# Design review: a nanobody against a Spo0A C-terminal domain protein

The target was the sporulation initiation factor Spo0A C-terminal domain-containing protein from an unclassified Faecalibacterium.

Target sequence: MDKKNVLLDILRPFGIVSQYAGCAQLIRAVELTLENPDAIQAVHKQIYAVIAKEYGIQPKSVESNIRTVSAVAWATDPVRLKKVAGFSLHGQPSAVEFIEIFSNYMQRKDMKETVHS

Starting nanobody, numbered sequentially along the chain: QVQLVESGGGLVQAGGSLRLSCAASGRTSDIILLGWFRQAPGKERDIVAAIILIVGKLYYADSVKGRFTISRDNAKNTVYLQMNSLKPEDTAVYYCNAIENDPSRNFLYQSWGQGTQVTVSS

All structures and changes in binding described here were computed, and none was measured.

## The target surface from N65 to T76

Per the model, L33I in the binder's CDR1 probably impaired recognition severely compared with the starting design, which served as the first reference. L33 had rested against the target's V72, but the mutant could not be placed reliably on the target. Isoleucine is as hydrophobic as leucine and branches closer to the backbone, so shape was the likely problem.

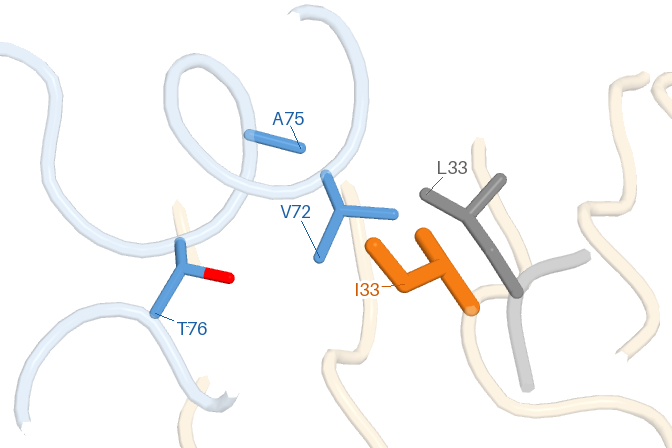
L33I beside target V72, A75 and T76, with the old side chain in gray, the new one in orange and target residues in blue. Only one of the repeated predictions is pictured each time, with dashes for its possible hydrogen bonds; the text counts only contacts that most of the models share.

The binder bearing I99Y in CDR3 was predicted to engage the target far less tightly than the reference. I99 had lain against the target's helical T68, and with tyrosine no dependable binding arrangement emerged. A large, rigid ring may not have fitted the space that isoleucine occupied.

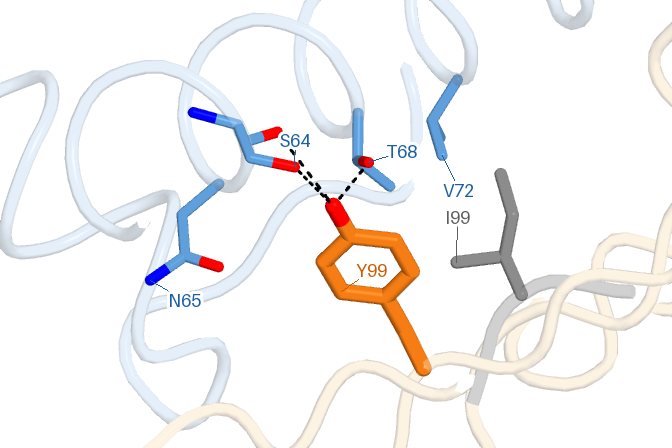
I99Y with target S64, N65, T68 and V72.

With L108I, also in CDR3, predicted affinity stayed about level with the reference. Like leucine, isoleucine touched the target's T68. It also lay against target N65, which formed backbone hydrogen bonds with binder residues 108 and 106, while binder I32 reached target V72. These additions brought no clear benefit, and leucine stayed.

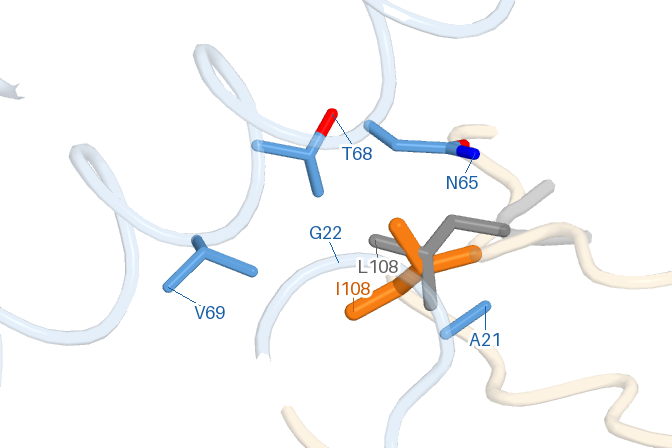
L108I with target G22, N65, T68 and V69.

Where I52R was made in CDR2, the binder's modelled affinity slipped. I52 had covered the target's A75 and T76, whereas the mutant's position on the target was uncertain. A long, charged side chain was probably a poor match for these small residues and their methyl groups.

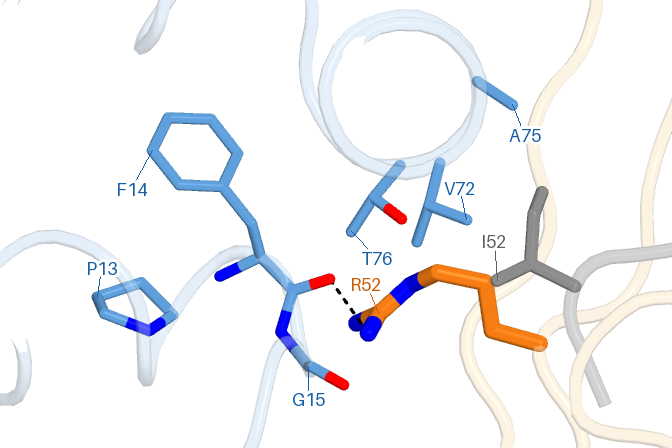
I52R with target G15, V72, A75 and T76.

Following I99H, the binder was expected to bind much less tightly than the reference. No trustworthy complex was obtained to show what replaced the contact between I99 and target T68. Histidine is smaller than tyrosine, but both are flat rings with polar atoms, which suggested that this site preferred an aliphatic side chain.

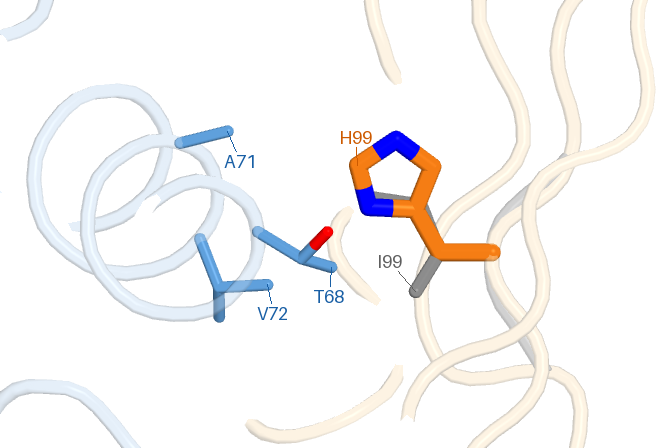
I99H, laid onto the earlier design's pose, with target T68, A71 and V72.

## CDR3 positions 107 and 108, and CDR2 position 55

Judged against the reference, still the starting design, L108D diminished predicted binding. Leucine had leaned on the target's T68, but the aspartate mutant had no well-defined placement. Tucking a negative charge against the target would carry a cost for shedding water, which may explain the loss.

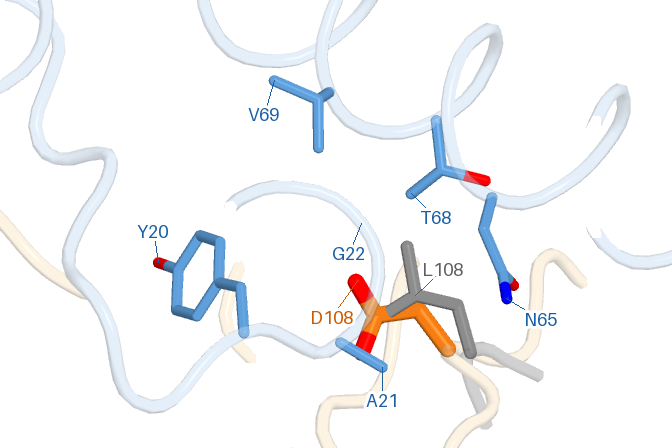
L108D with target Y20, G22, N65 and T68.

According to the model, L108A probably weakened recognition too, and the way this mutant sat on the target was likewise unresolved. Alanine adds no charge, but its single methyl group would cover little of target T68. Since isoleucine had been tolerated, the position seemed to need more side chain than alanine offered.

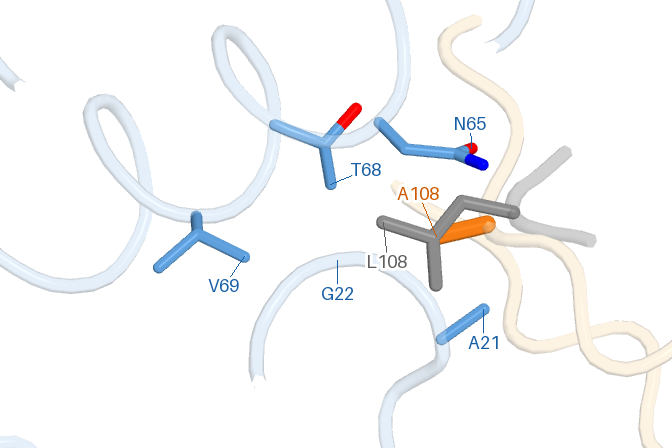
L108A with target G22, N65, T68 and V69.

The binder carrying F107L was predicted to hold the target more tightly, and it became the reference. Leucine kept the hydrophobic contact that phenylalanine had made with I57, in a target loop. Next door, binder N106 gained a hydrogen bond to the backbone of target Y55 and another from its own backbone to target N65. The smaller side chain may have let CDR3 settle more closely.

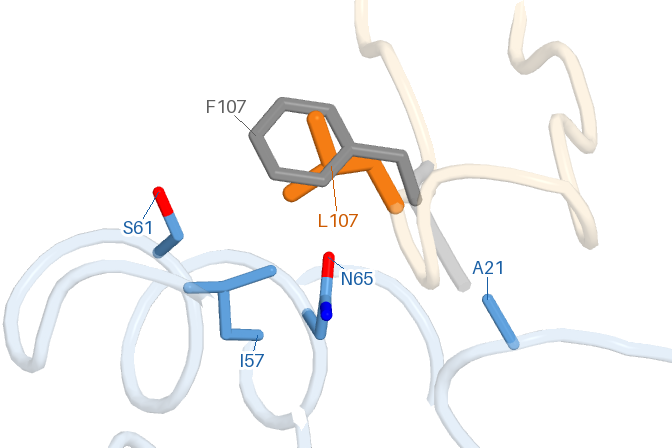
F107L with target A21, I57, S61 and N65.

For V55T in CDR2, computed affinity was essentially retained. The binder's V55 had only grazed the target's G15 and T76, and threonine grazed G15 alone. Binder K57 also lost its hydrogen bond to the T76 backbone. A similarly shaped, more polar residue apparently mattered little at this edge, and valine was kept.

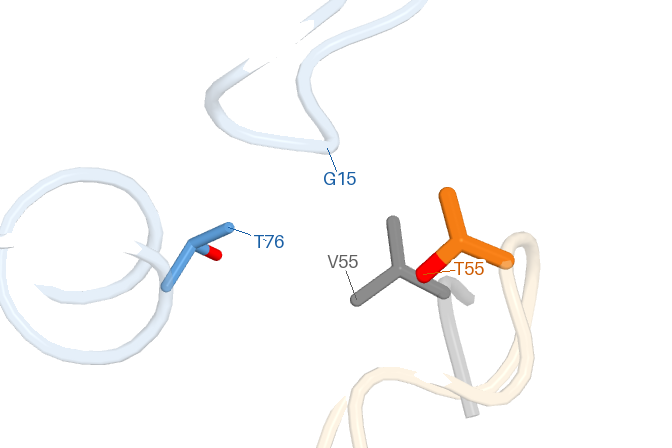
V55T with target G15 and T76.

Where L108N was introduced, predicted affinity climbed, and this mutant, which also carried F107L, became the reference. Asparagine preserved leucine's contact with target T68 and its backbone hydrogen bond to target N65, while adding a hydrogen bond to the backbone of target G22. Elsewhere, binder I32 reached target V72, and binder I54 exchanged target Y20 for V17.

A neutral amide of roughly leucine's reach seemed to suit this partly polar site. It can donate a hydrogen bond, which the similarly shaped aspartate normally cannot, although aspartate had been tried before F107L was in place.

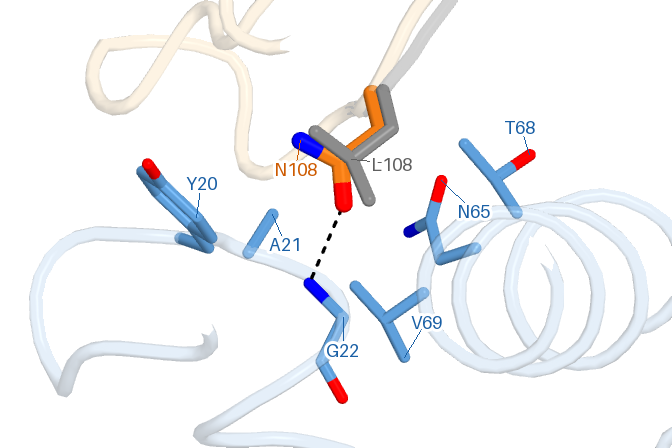
L108N with target Y20, G22, N65 and T68.

## Side chains near the target's T76, Y20 and I57

Following I52T, the binder was expected to bind about as tightly as the reference, and the swap was not adopted. Threonine met the target's A75 and T76 just as isoleucine had. Binder V55 gained contact with T76, while binder I54 lost target V17. A small, branched, uncharged side chain appeared sufficient here, even with a hydroxyl.

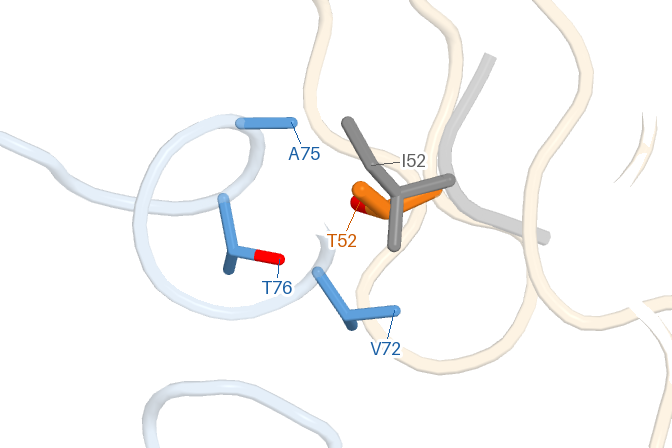
I52T with target V72, A75 and T76.

Set against the reference, N108Y sharply diminished predicted binding. Tyrosine spread across the target's Y20, G22, N65, T68 and V69 and kept the backbone bond to N65, but gave up asparagine's hydrogen bond to G22. Binder N106 lost its bond to target Y55, binder I32 left target V72, and binder I54 moved from target V17 to Y20, although binder V55 gained target T76. The ring probably pushed the loops out of position, at a cost its broader contact could not repay.

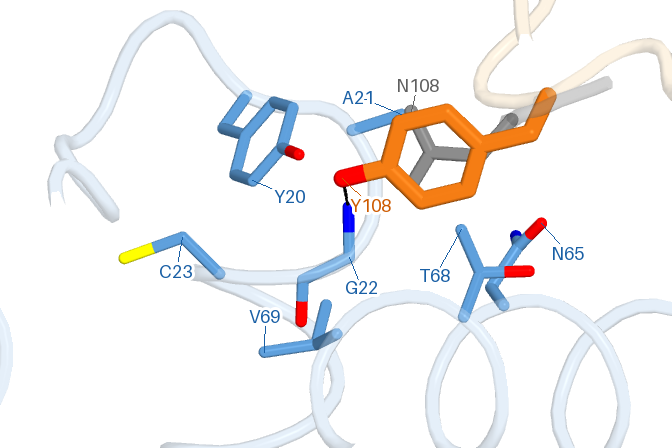
N108Y with target Y20, G22, N65, T68 and V69.

Per the model, I32L in CDR1 probably impaired recognition. Isoleucine had bridged the target's Y20 and V72, whereas leucine touched only Y20, which binder I54 now also contacted. Moving the branch point seemed to cost the residue its ability to reach both hydrophobic partners.

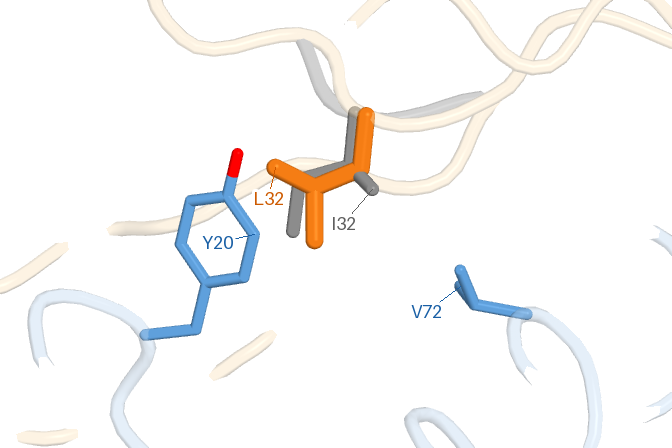
I32L with target Y20 and V72.

The binder bearing R105I in CDR3 was modelled as engaging the target much less tightly than the reference. Arginine and isoleucine both merely brushed the target's I57, and the only contact lost was between binder I54 and target V17. That hardly explained so large a drop. A hydrophobic residue branched near the backbone may have disturbed the loop, or the positive charge may have mattered.

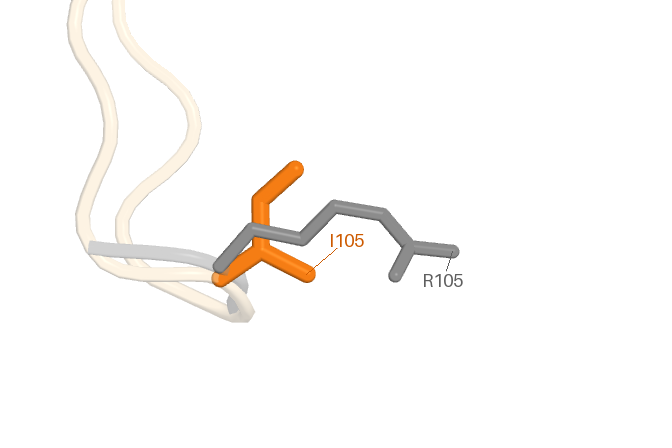
R105I, with no target residue close enough to be drawn.

With R105K, expected affinity remained near that of the reference, and arginine stayed. Lysine made the same marginal contact with target I57, and nothing else changed at the interface. Together with the isoleucine mutant, this suggested a preference for a long, flexible, positive side chain, though it did not separate charge from shape.

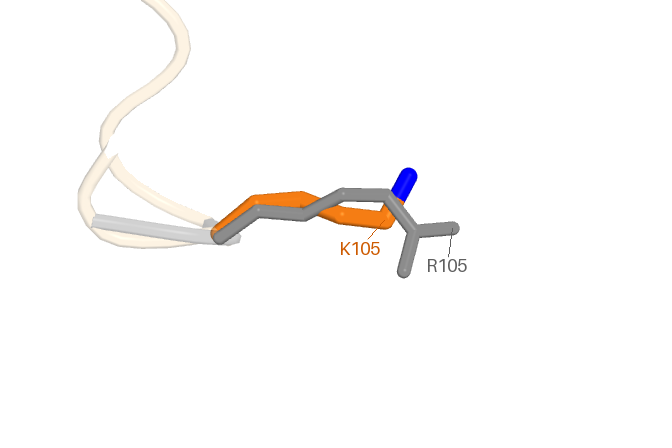
R105K, with no target residue near enough to be shown.

## CDR1 and CDR2 along the target's V72 to P78

Where I52L was made, the binder's predicted affinity was roughly preserved. Leucine maintained the contacts with target A75 and T76, although binder L33 lost target V72 and binder I54 lost target G15 and V17. Position 52 had thus accepted three modest, uncharged side chains, but not arginine. The reference kept isoleucine.

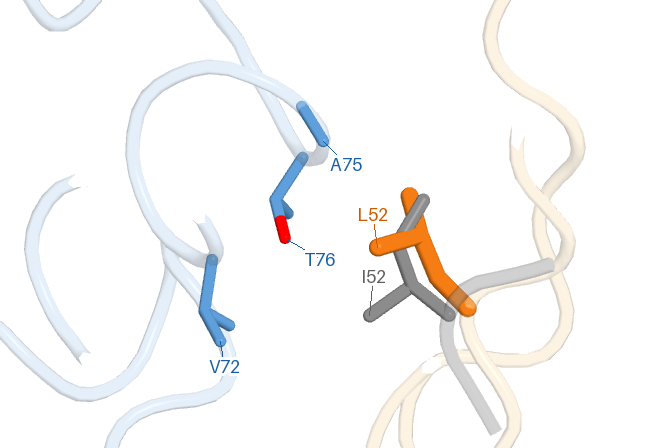
I52L with target V72, A75 and T76.

Following L33N, the binder was expected to bind far less tightly than the reference. Leucine had sat against the target's V72, and with asparagine the complex could not be modelled with any certainty. An amide is a poor partner for valine. Because isoleucine had also fared badly, both leucine's shape and its hydrophobicity probably counted, perhaps partly by supporting the binder's own loops.

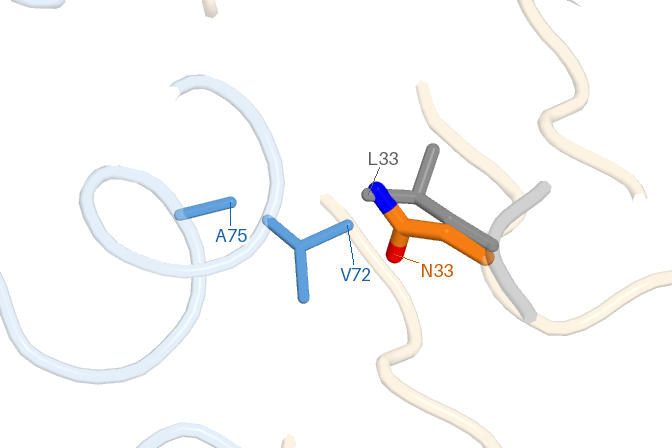
L33N with target V72 and A75.

Judged against the reference, Y59R in CDR2 greatly improved predicted binding and was carried forward. Tyrosine had lain against the target's A75 and P78. Arginine kept the P78 contact and formed hydrogen bonds to the backbone of target W74 and A75. These lie near the end of a helix, where exposed carbonyl oxygens suit a positive hydrogen-bond donor, and this pairing probably drove the gain.

The surrounding contacts shifted as well. The binder's framework I47 gained target A75 and its V55 gained target G15, while its L33 lost target V72 and its I52 lost A75.

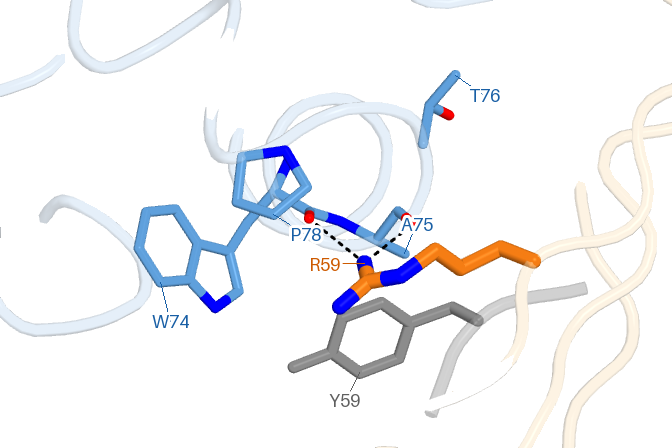
Y59R with target W74, A75, T76 and P78.

## The interface as a whole

The best design combined F107L, L108N and Y59R. It was predicted to bind far better than the starting nanobody, with a confidently modelled interface.

Final sequence: QVQLVESGGGLVQAGGSLRLSCAASGRTSDIILLGWFRQAPGKERDIVAAIILIVGKLRYADSVKGRFTISRDNAKNTVYLQMNSLKPEDTAVYYCNAIENDPSRNLNYQSWGQGTQVTVSS

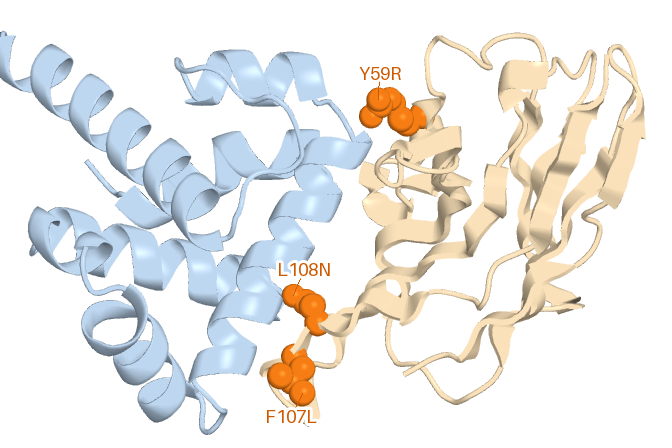
The whole final complex, with the target in pale blue, the binder in pale orange and side chains that differ from the start as orange spheres.

The predictions favored hydrogen bonds to the target's backbone, especially from binder R59 to W74 and A75 and from binder N108 to G22. In the final model, binder K57 also bonded to the backbone of target T76, binder N101 to that of Q19 and A21, and binder N106 to that of Y55, though none of these three was varied. The backbones of binder N106 and N108 held target N65.

Around those bonds, the predictions favored aliphatic side chains of particular shapes: binder I32 across target Y20 and V72, binder I99 on target T68 and V72, and leucine at binder positions 33 and 107, even though neither leucine was a prominent contact in the final model. Binder position 52 accepted isoleucine, leucine or threonine, position 55 valine or threonine, and position 105 arginine or lysine.

The binder swaps that the predictions argued against were rings at 99, arginine at 52, isoleucine at 105, leucine at 32, isoleucine or asparagine at 33, and aspartate, alanine or tyrosine at 108. Overall, they favored a close aliphatic fit and well-placed hydrogen-bond donors over added bulk.